# Redesigning a nanobody against thioredoxin

Target, thioredoxin: MGATKQTTDATFEQDVLKNDKPVLVDFWAPWCGPCKAVAPILDEIAQQYDGIEVIKLNTDENPMTSAKYGITGIPTLNVYVNGEVVKTLVGALPKPKLVRELQDYLA

Starting nanobody (residues numbered sequentially): DVQLVESGGGLVQPGGSLRLSCAASESTLSLILNAWYRQGPGEQRELVAVITRSGKTAYADSVKGRFTISRDNAKNMVYLLMSNLRPEDTAVYYCNRGENSPWGQGTQVTVSS

Computed backbone of the complex, before any changes:
Amino acid sequence: MGATKQTTDATFEQDVLKNDKPVLVDFWAPWCGPCKAVAPILDEIAQQYDGIEVIKLNTDENPMTSAKYGITGIPTLNVYVNGEVVKTLVGALPKPKLVRELQDYLA
Amino acid sequence: DVQLVESGGGLVQPGGSLRLSCAASESTLSLILNAWYRQGPGEQRELVAVITRSGKTAYADSVKGRFTISRDNAKNMVYLLMSNLRPEDTAVYYCNRGENSPWGQGTQVTVSS
């Protein structure tokens, strides 16, 4: 099964910004139904593709990062490469579309 | 679309206190977060304080211990209580949902002797 990790305001720099691989960050919250629908898809991607790290950030518990990256709707998926956002996807997408959108970062 | 309108700014002396208010046009419970930003003369806008839907708060280092963000969901209000104000706190203060949301007019705070 996919081994998605969690990060926080305190660990985001190390886990995401200083990561040497592309990182897909899932901004989510426990009250968000569509966030729950996308979670198993993200687990599958993490299991199937070694070229990207999949990391989750709970917006209810991590206000600084959420505000810094302008997260006003969830789920939001940001792809970070070398500490910079290179792609943003908003909403719960079906897996085929999500893989198509992320293909430049998968291995 | 939630509209956020700032008020409560003014002229205060150093060491003084001021409470800013942010009125929302509809329930703030639908928002992921509410935040206060400020922009001083010739400066970029900076995040000052943030509160999440669950009530978790965080502050910029420059205001920790002096500023308190709070929310009253029954009144659709977000507040910023500013204490021990310094001249460096002089800025237009904005209430927002996060950096990518449309900005309002803001409210001017001037700290001057």

None of these nanobodies has been made or assayed; all structures and binding effects are computed predictions.

## Trial 1

Q: What does Ser54Asn do in the nanobody's CDR2 loop?

A: It is predicted to be neutral. Asn54 still rests against the target's Asp60, but both it and the binder's Thr52 lack the former hydrogen bonds to that residue's backbone. A new bond from binder Tyr37 to the backbone of target Ala67 may compensate. The parent, meaning the best design so far, is unchanged.

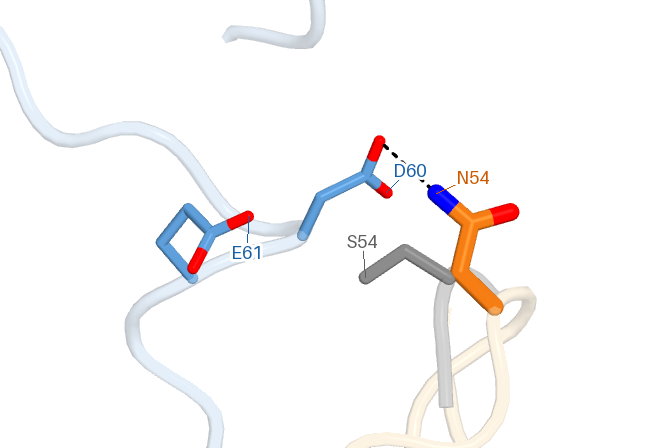
Ser54Asn near Asp60 and Glu61, with the old side chain gray, the new one orange and target residues blue. In every panel, a dashed line is a polar contact in that particular model; the text follows the consensus of the predictions, so the two can differ.

## Trial 2

Q: How does Ser101Asn fare in CDR3?

A: The model sees no real change. Serine grazes the target's Thr72, and asparagine grazes Thr72 and Gly70, probably too lightly to matter. Ser101 stays.

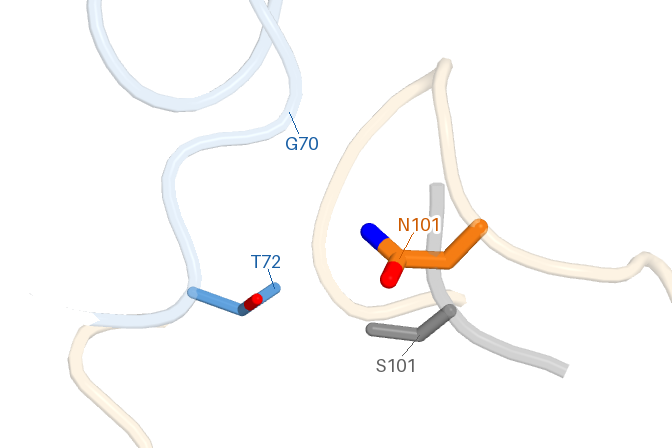
Ser101Asn near target Gly70 and Thr72.

## Trial 3

Q: What follows from Arg53Leu in CDR2?

A: A large predicted loss. Arginine lies against the target's Trp31, whereas the leucine variant cannot be placed reliably. Leucine could in principle also pack on an aromatic ring, so the contacts leave the cause open.

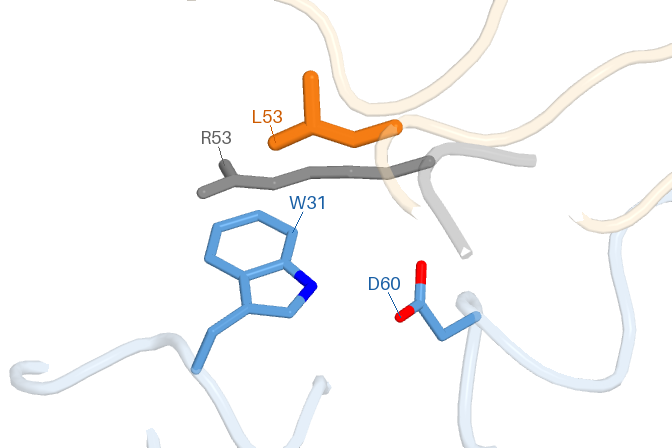
Arg53Leu near target Trp31 and Asp60.

## Trial 4

Q: What happens with Ile32Phe in CDR1, Val50Gln in CDR2 and Ser101Pro in CDR3?

A: This variant is far less likely to bind, by the model, which finds no dependable docking arrangement. The parent's Ile32 fits against target Thr59 and Ile71 through Ile74, while Val50 meets Pro63 and Met64. Larger side chains might crowd either site, but no single replacement can be blamed.

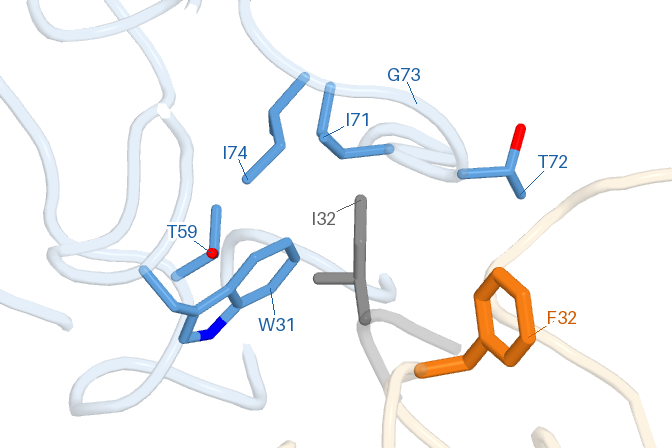
Ile32Phe, laid onto the parent's pose, near target Trp31, Thr59 and Ile71 through Ile74.

## Trial 5

Q: What is the effect of Ser54Val?

A: It is predicted to be beneficial. Valine gives up serine's hydrogen bond but still packs against the target's Asp60 and, unlike asparagine, leaves the bond from binder Thr52 intact. A compact nonpolar group may suit this spot, though the contacts alone do not explain the gain. This variant becomes the parent.

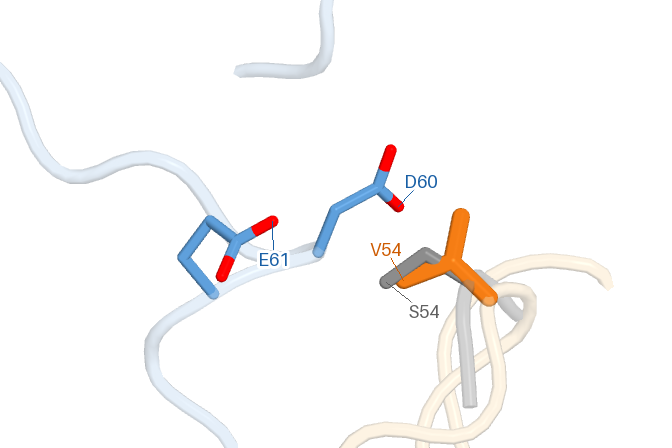
Ser54Val near target Asp60 and Glu61.

## Trial 6

Q: How does the model respond to Val50Tyr?

A: It predicts a severe loss and offers no trustworthy complex. Valine sits against Pro63 and Met64 on a target helix, where there is probably too little room for an aromatic ring.

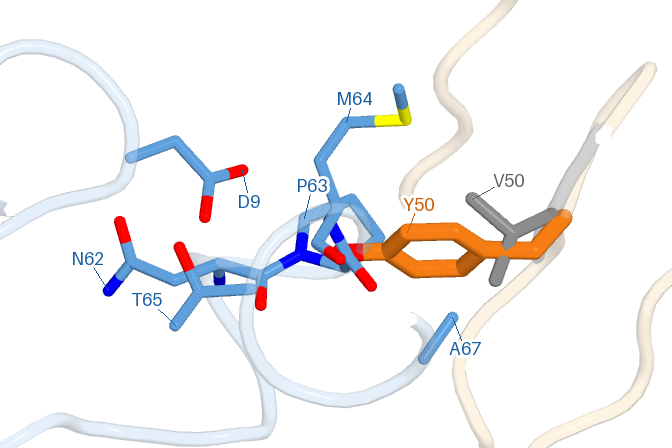
Val50Tyr, laid onto the parent's pose, near target Pro63, Met64 and Ala67.

## Trial 7

Q: What does Lys56Leu do in CDR2?

A: It is predicted to be strongly deleterious. Both side chains touch the target's Glu61 and Pro63, but only lysine forms a salt bridge with Glu61. The missing positive charge is the likely cause, so Lys56 stays.

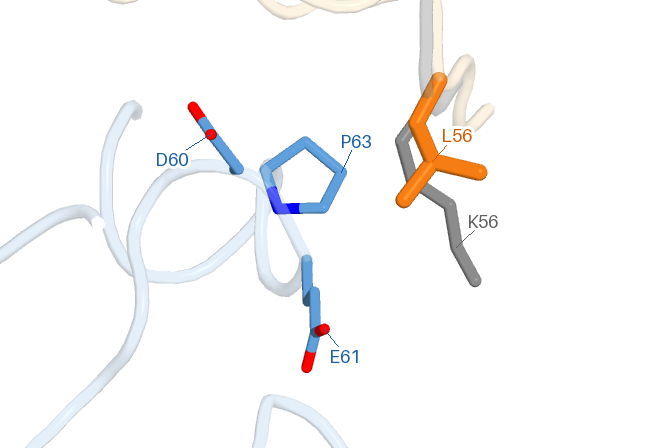
Lys56Leu near target Asp60, Glu61 and Pro63.

## Trial 8

Q: What comes of Leu33Ile in CDR1?

A: Predicted binding is about the same. Leucine meets Ser66 and Ala67 on the target helix, while its isomer meets only Ala67, suggesting that touching Ser66 adds little. The parent stands.

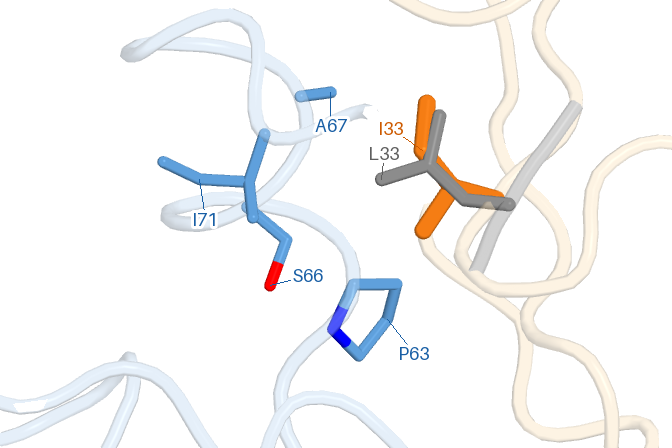
Leu33Ile near target Ser66 and Ala67.

## Trial 9

Q: How do Leu33His and Asn34Val in CDR1 fare alongside Ala58Gly in CDR2?

A: Together they give a predicted gain. Histidine keeps leucine's contacts with target Ser66 and Ala67, and position 34 has no consistent target contact before or after. Gly58 only brushes target Pro63 and Met64, where alanine packed, and binder Asn100 leaves target Gly70. These changes neither explain the gain nor single out a replacement. All three enter the parent.

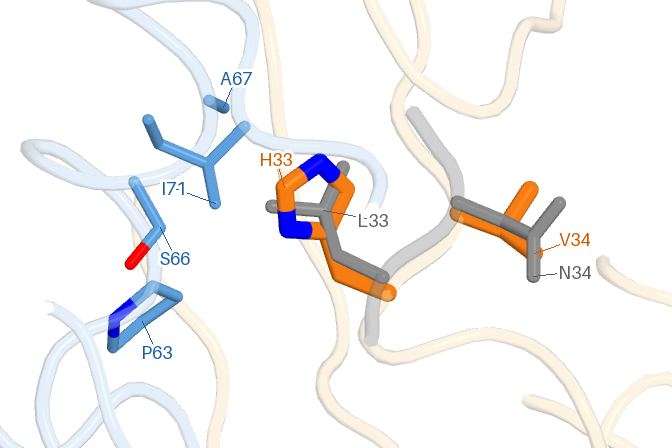
Leu33His and Asn34Val near target Pro63, Ser66, Ala67 and Ile71.

## Trial 10

Q: What is the result of Arg53Lys?

A: The variant is less likely to bind, by the model. Lysine still touches the target's Trp31, and binder Arg97 gains contact with target Thr72. Arginine's flat guanidinium group may suit the tryptophan ring better; positive charge alone seems insufficient. Arg53 stays.

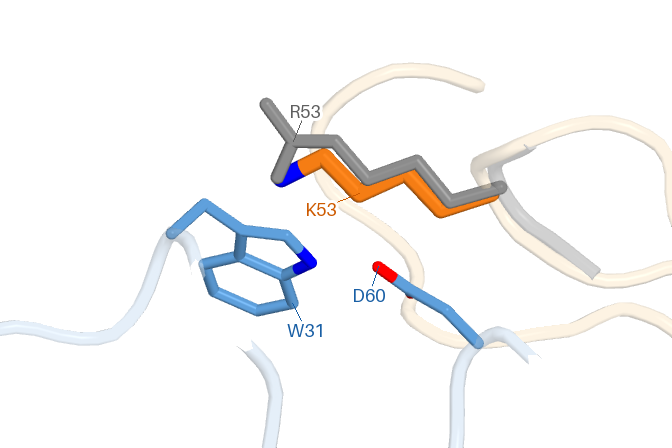
Arg53Lys near target Trp31 and Asp60.

## Trial 11

Q: What do Ile32Leu, His33Tyr and Arg53Ile do together?

A: The combination is predicted to be neutral. Leu32 trades target Thr59 for Gly73, Tyr33 adds packing and a backbone hydrogen bond at target Ile71, and Ile53 keeps the contact with target Trp31. Gains may be masking losses, but arginine is apparently dispensable in this setting. None is carried forward.

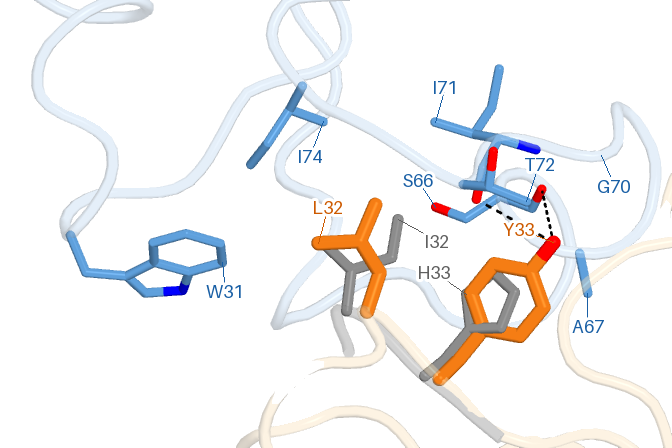
Ile32Leu and His33Tyr near target Trp31, Ser66, Ala67 and Ile71.

## Trial 12

Q: What happens with His33Met, Arg53Ala and Val54Tyr?

A: The predicted loss is large, with no reliable pose. In the parent, these positions meet target Ser66 and Ala67, Trp31, and Asp60, respectively. Alanine may be too short to cover Trp31, or tyrosine too bulky beside Asp60, but the effects cannot be separated.

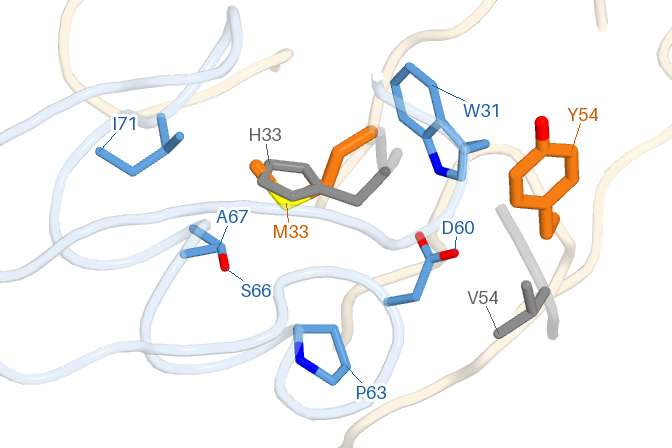
His33Met and Val54Tyr near target Trp31, Asp60, Ser66 and Ala67.

## Trial 13

Q: How do Glu99Pro and Ser101Glu fare in CDR3?

A: The pair makes the nanobody more likely to bind, by the model. Glancing contacts become closer packing, with Pro99 on target Gly70 and Glu101 on target Thr72. Binder Arg97 also gains a hydrogen bond to Thr72's backbone. Proline may stiffen CDR3 in a useful shape, although neither replacement is tried alone. Both join the parent.

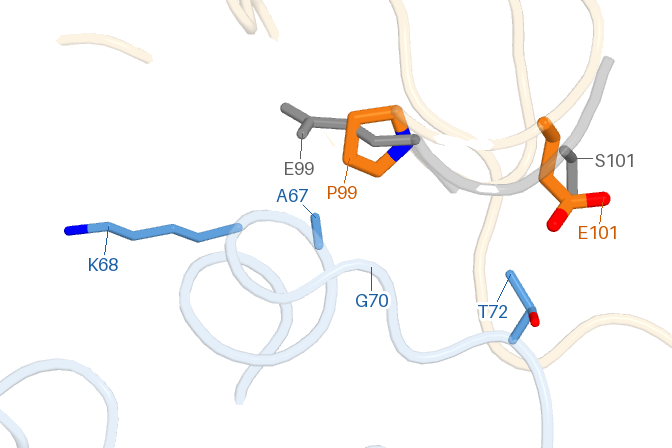
Glu99Pro and Ser101Glu near target Lys68, Gly70 and Thr72.

## Trial 14

Q: What follows from Ile32Arg and Pro99Phe, plus Tyr59Asn in CDR2?

A: They are predicted to be highly deleterious, and the binder's placement becomes uncertain. Arginine would bring a charge to the largely nonpolar patch around target Trp31, Ile71 and Ile74, while phenylalanine may fit poorly against target Gly70. Binder Tyr59 only skims target Met64, though its replacement could also contribute.

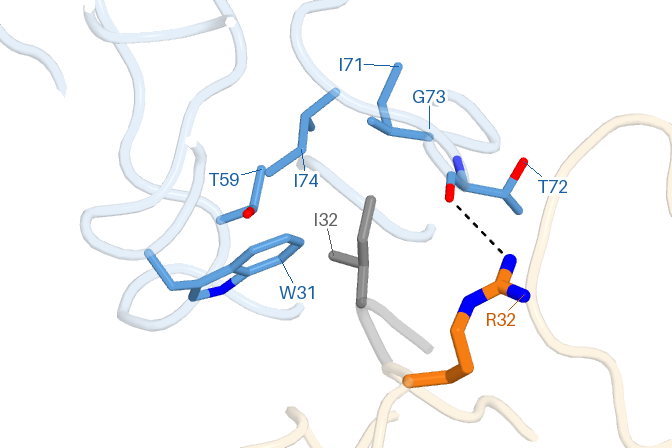
Ile32Arg near target Trp31, Thr59 and Ile71 through Ile74.

## Trial 15

Q: What do Thr52Leu, Gly58Tyr and Arg97Trp do?

A: They bring a steep predicted loss, and no credible complex emerges. The parent's Thr52 and Arg97 hydrogen-bond to the target backbone at Asp60 and Thr72, and both bonds are put at risk. Tyr58 could also crowd target Pro63 and Met64. Any of these might be responsible.

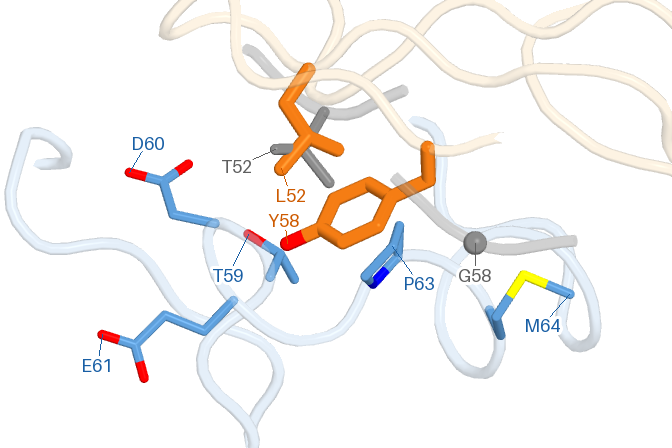
Thr52Leu and Gly58Tyr near target Asp60, Pro63 and Met64.

## Trial 16

Q: What is the effect of Ile32Pro with Tyr59Lys?

A: By the model, this variant is much less likely to bind. Of isoleucine's broad patch on the target, proline retains only Thr72, and binder Arg97 loses its hydrogen bond there. Position 59 skims target Met64 either way, which points to proline as the likelier cause without proving it.

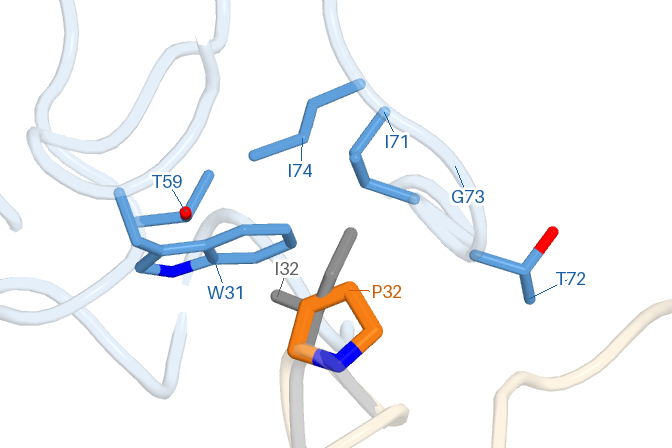
Ile32Pro near target Trp31, Thr59 and Ile71 through Ile74.

## What thioredoxin wants from a binder

The best design, from trial 13, carries Leu33His, Asn34Val, Ser54Val, Ala58Gly, Glu99Pro and Ser101Glu. It has a confidently modelled interface and a large predicted gain over the start.

Final sequence: DVQLVESGGGLVQPGGSLRLSCAASESTLSLIHVAWYRQGPGEQRELVAVITRVGKTGYADSVKGRFTISRDNAKNMVYLLMSNLRPEDTAVYYCNRGPNEPWGQGTQVTVSS

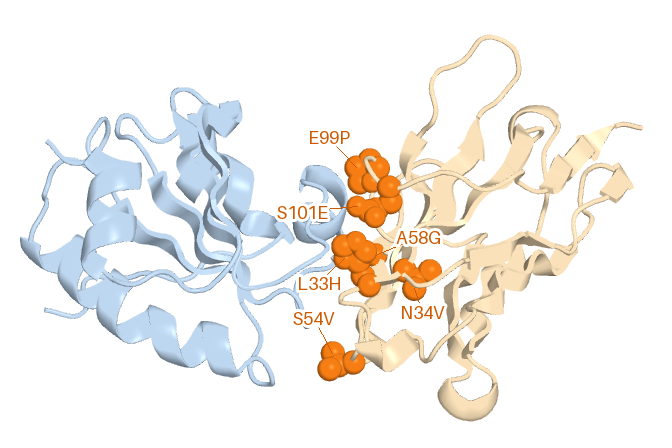
The final complex, with the target pale blue, the binder pale orange and side chains that differ from the start as orange spheres.

The predictions favor a branched aliphatic residue at binder position 32, covering target Trp31, Thr59 and Ile71 through Ile74. Against the target helix, they favor small Val50 beside Leu47, while position 33 accepts several side chains.

In CDR2, they favor Arg53 on target Trp31, compact Val54 on Asp60 and positively charged Lys56 opposite Glu61. The binder's Thr52 and Arg97 supply hydrogen bonds to exposed target backbone, and Pro99 with Glu101 packs CDR3 against target Gly70 and Thr72.

The clearest things to avoid, by the model, are an aromatic ring at binder position 50, loss of the charge at 56, and leucine or lysine at 53. Phenylalanine, arginine and proline at 32 are also suspect, though each appears only alongside other replacements.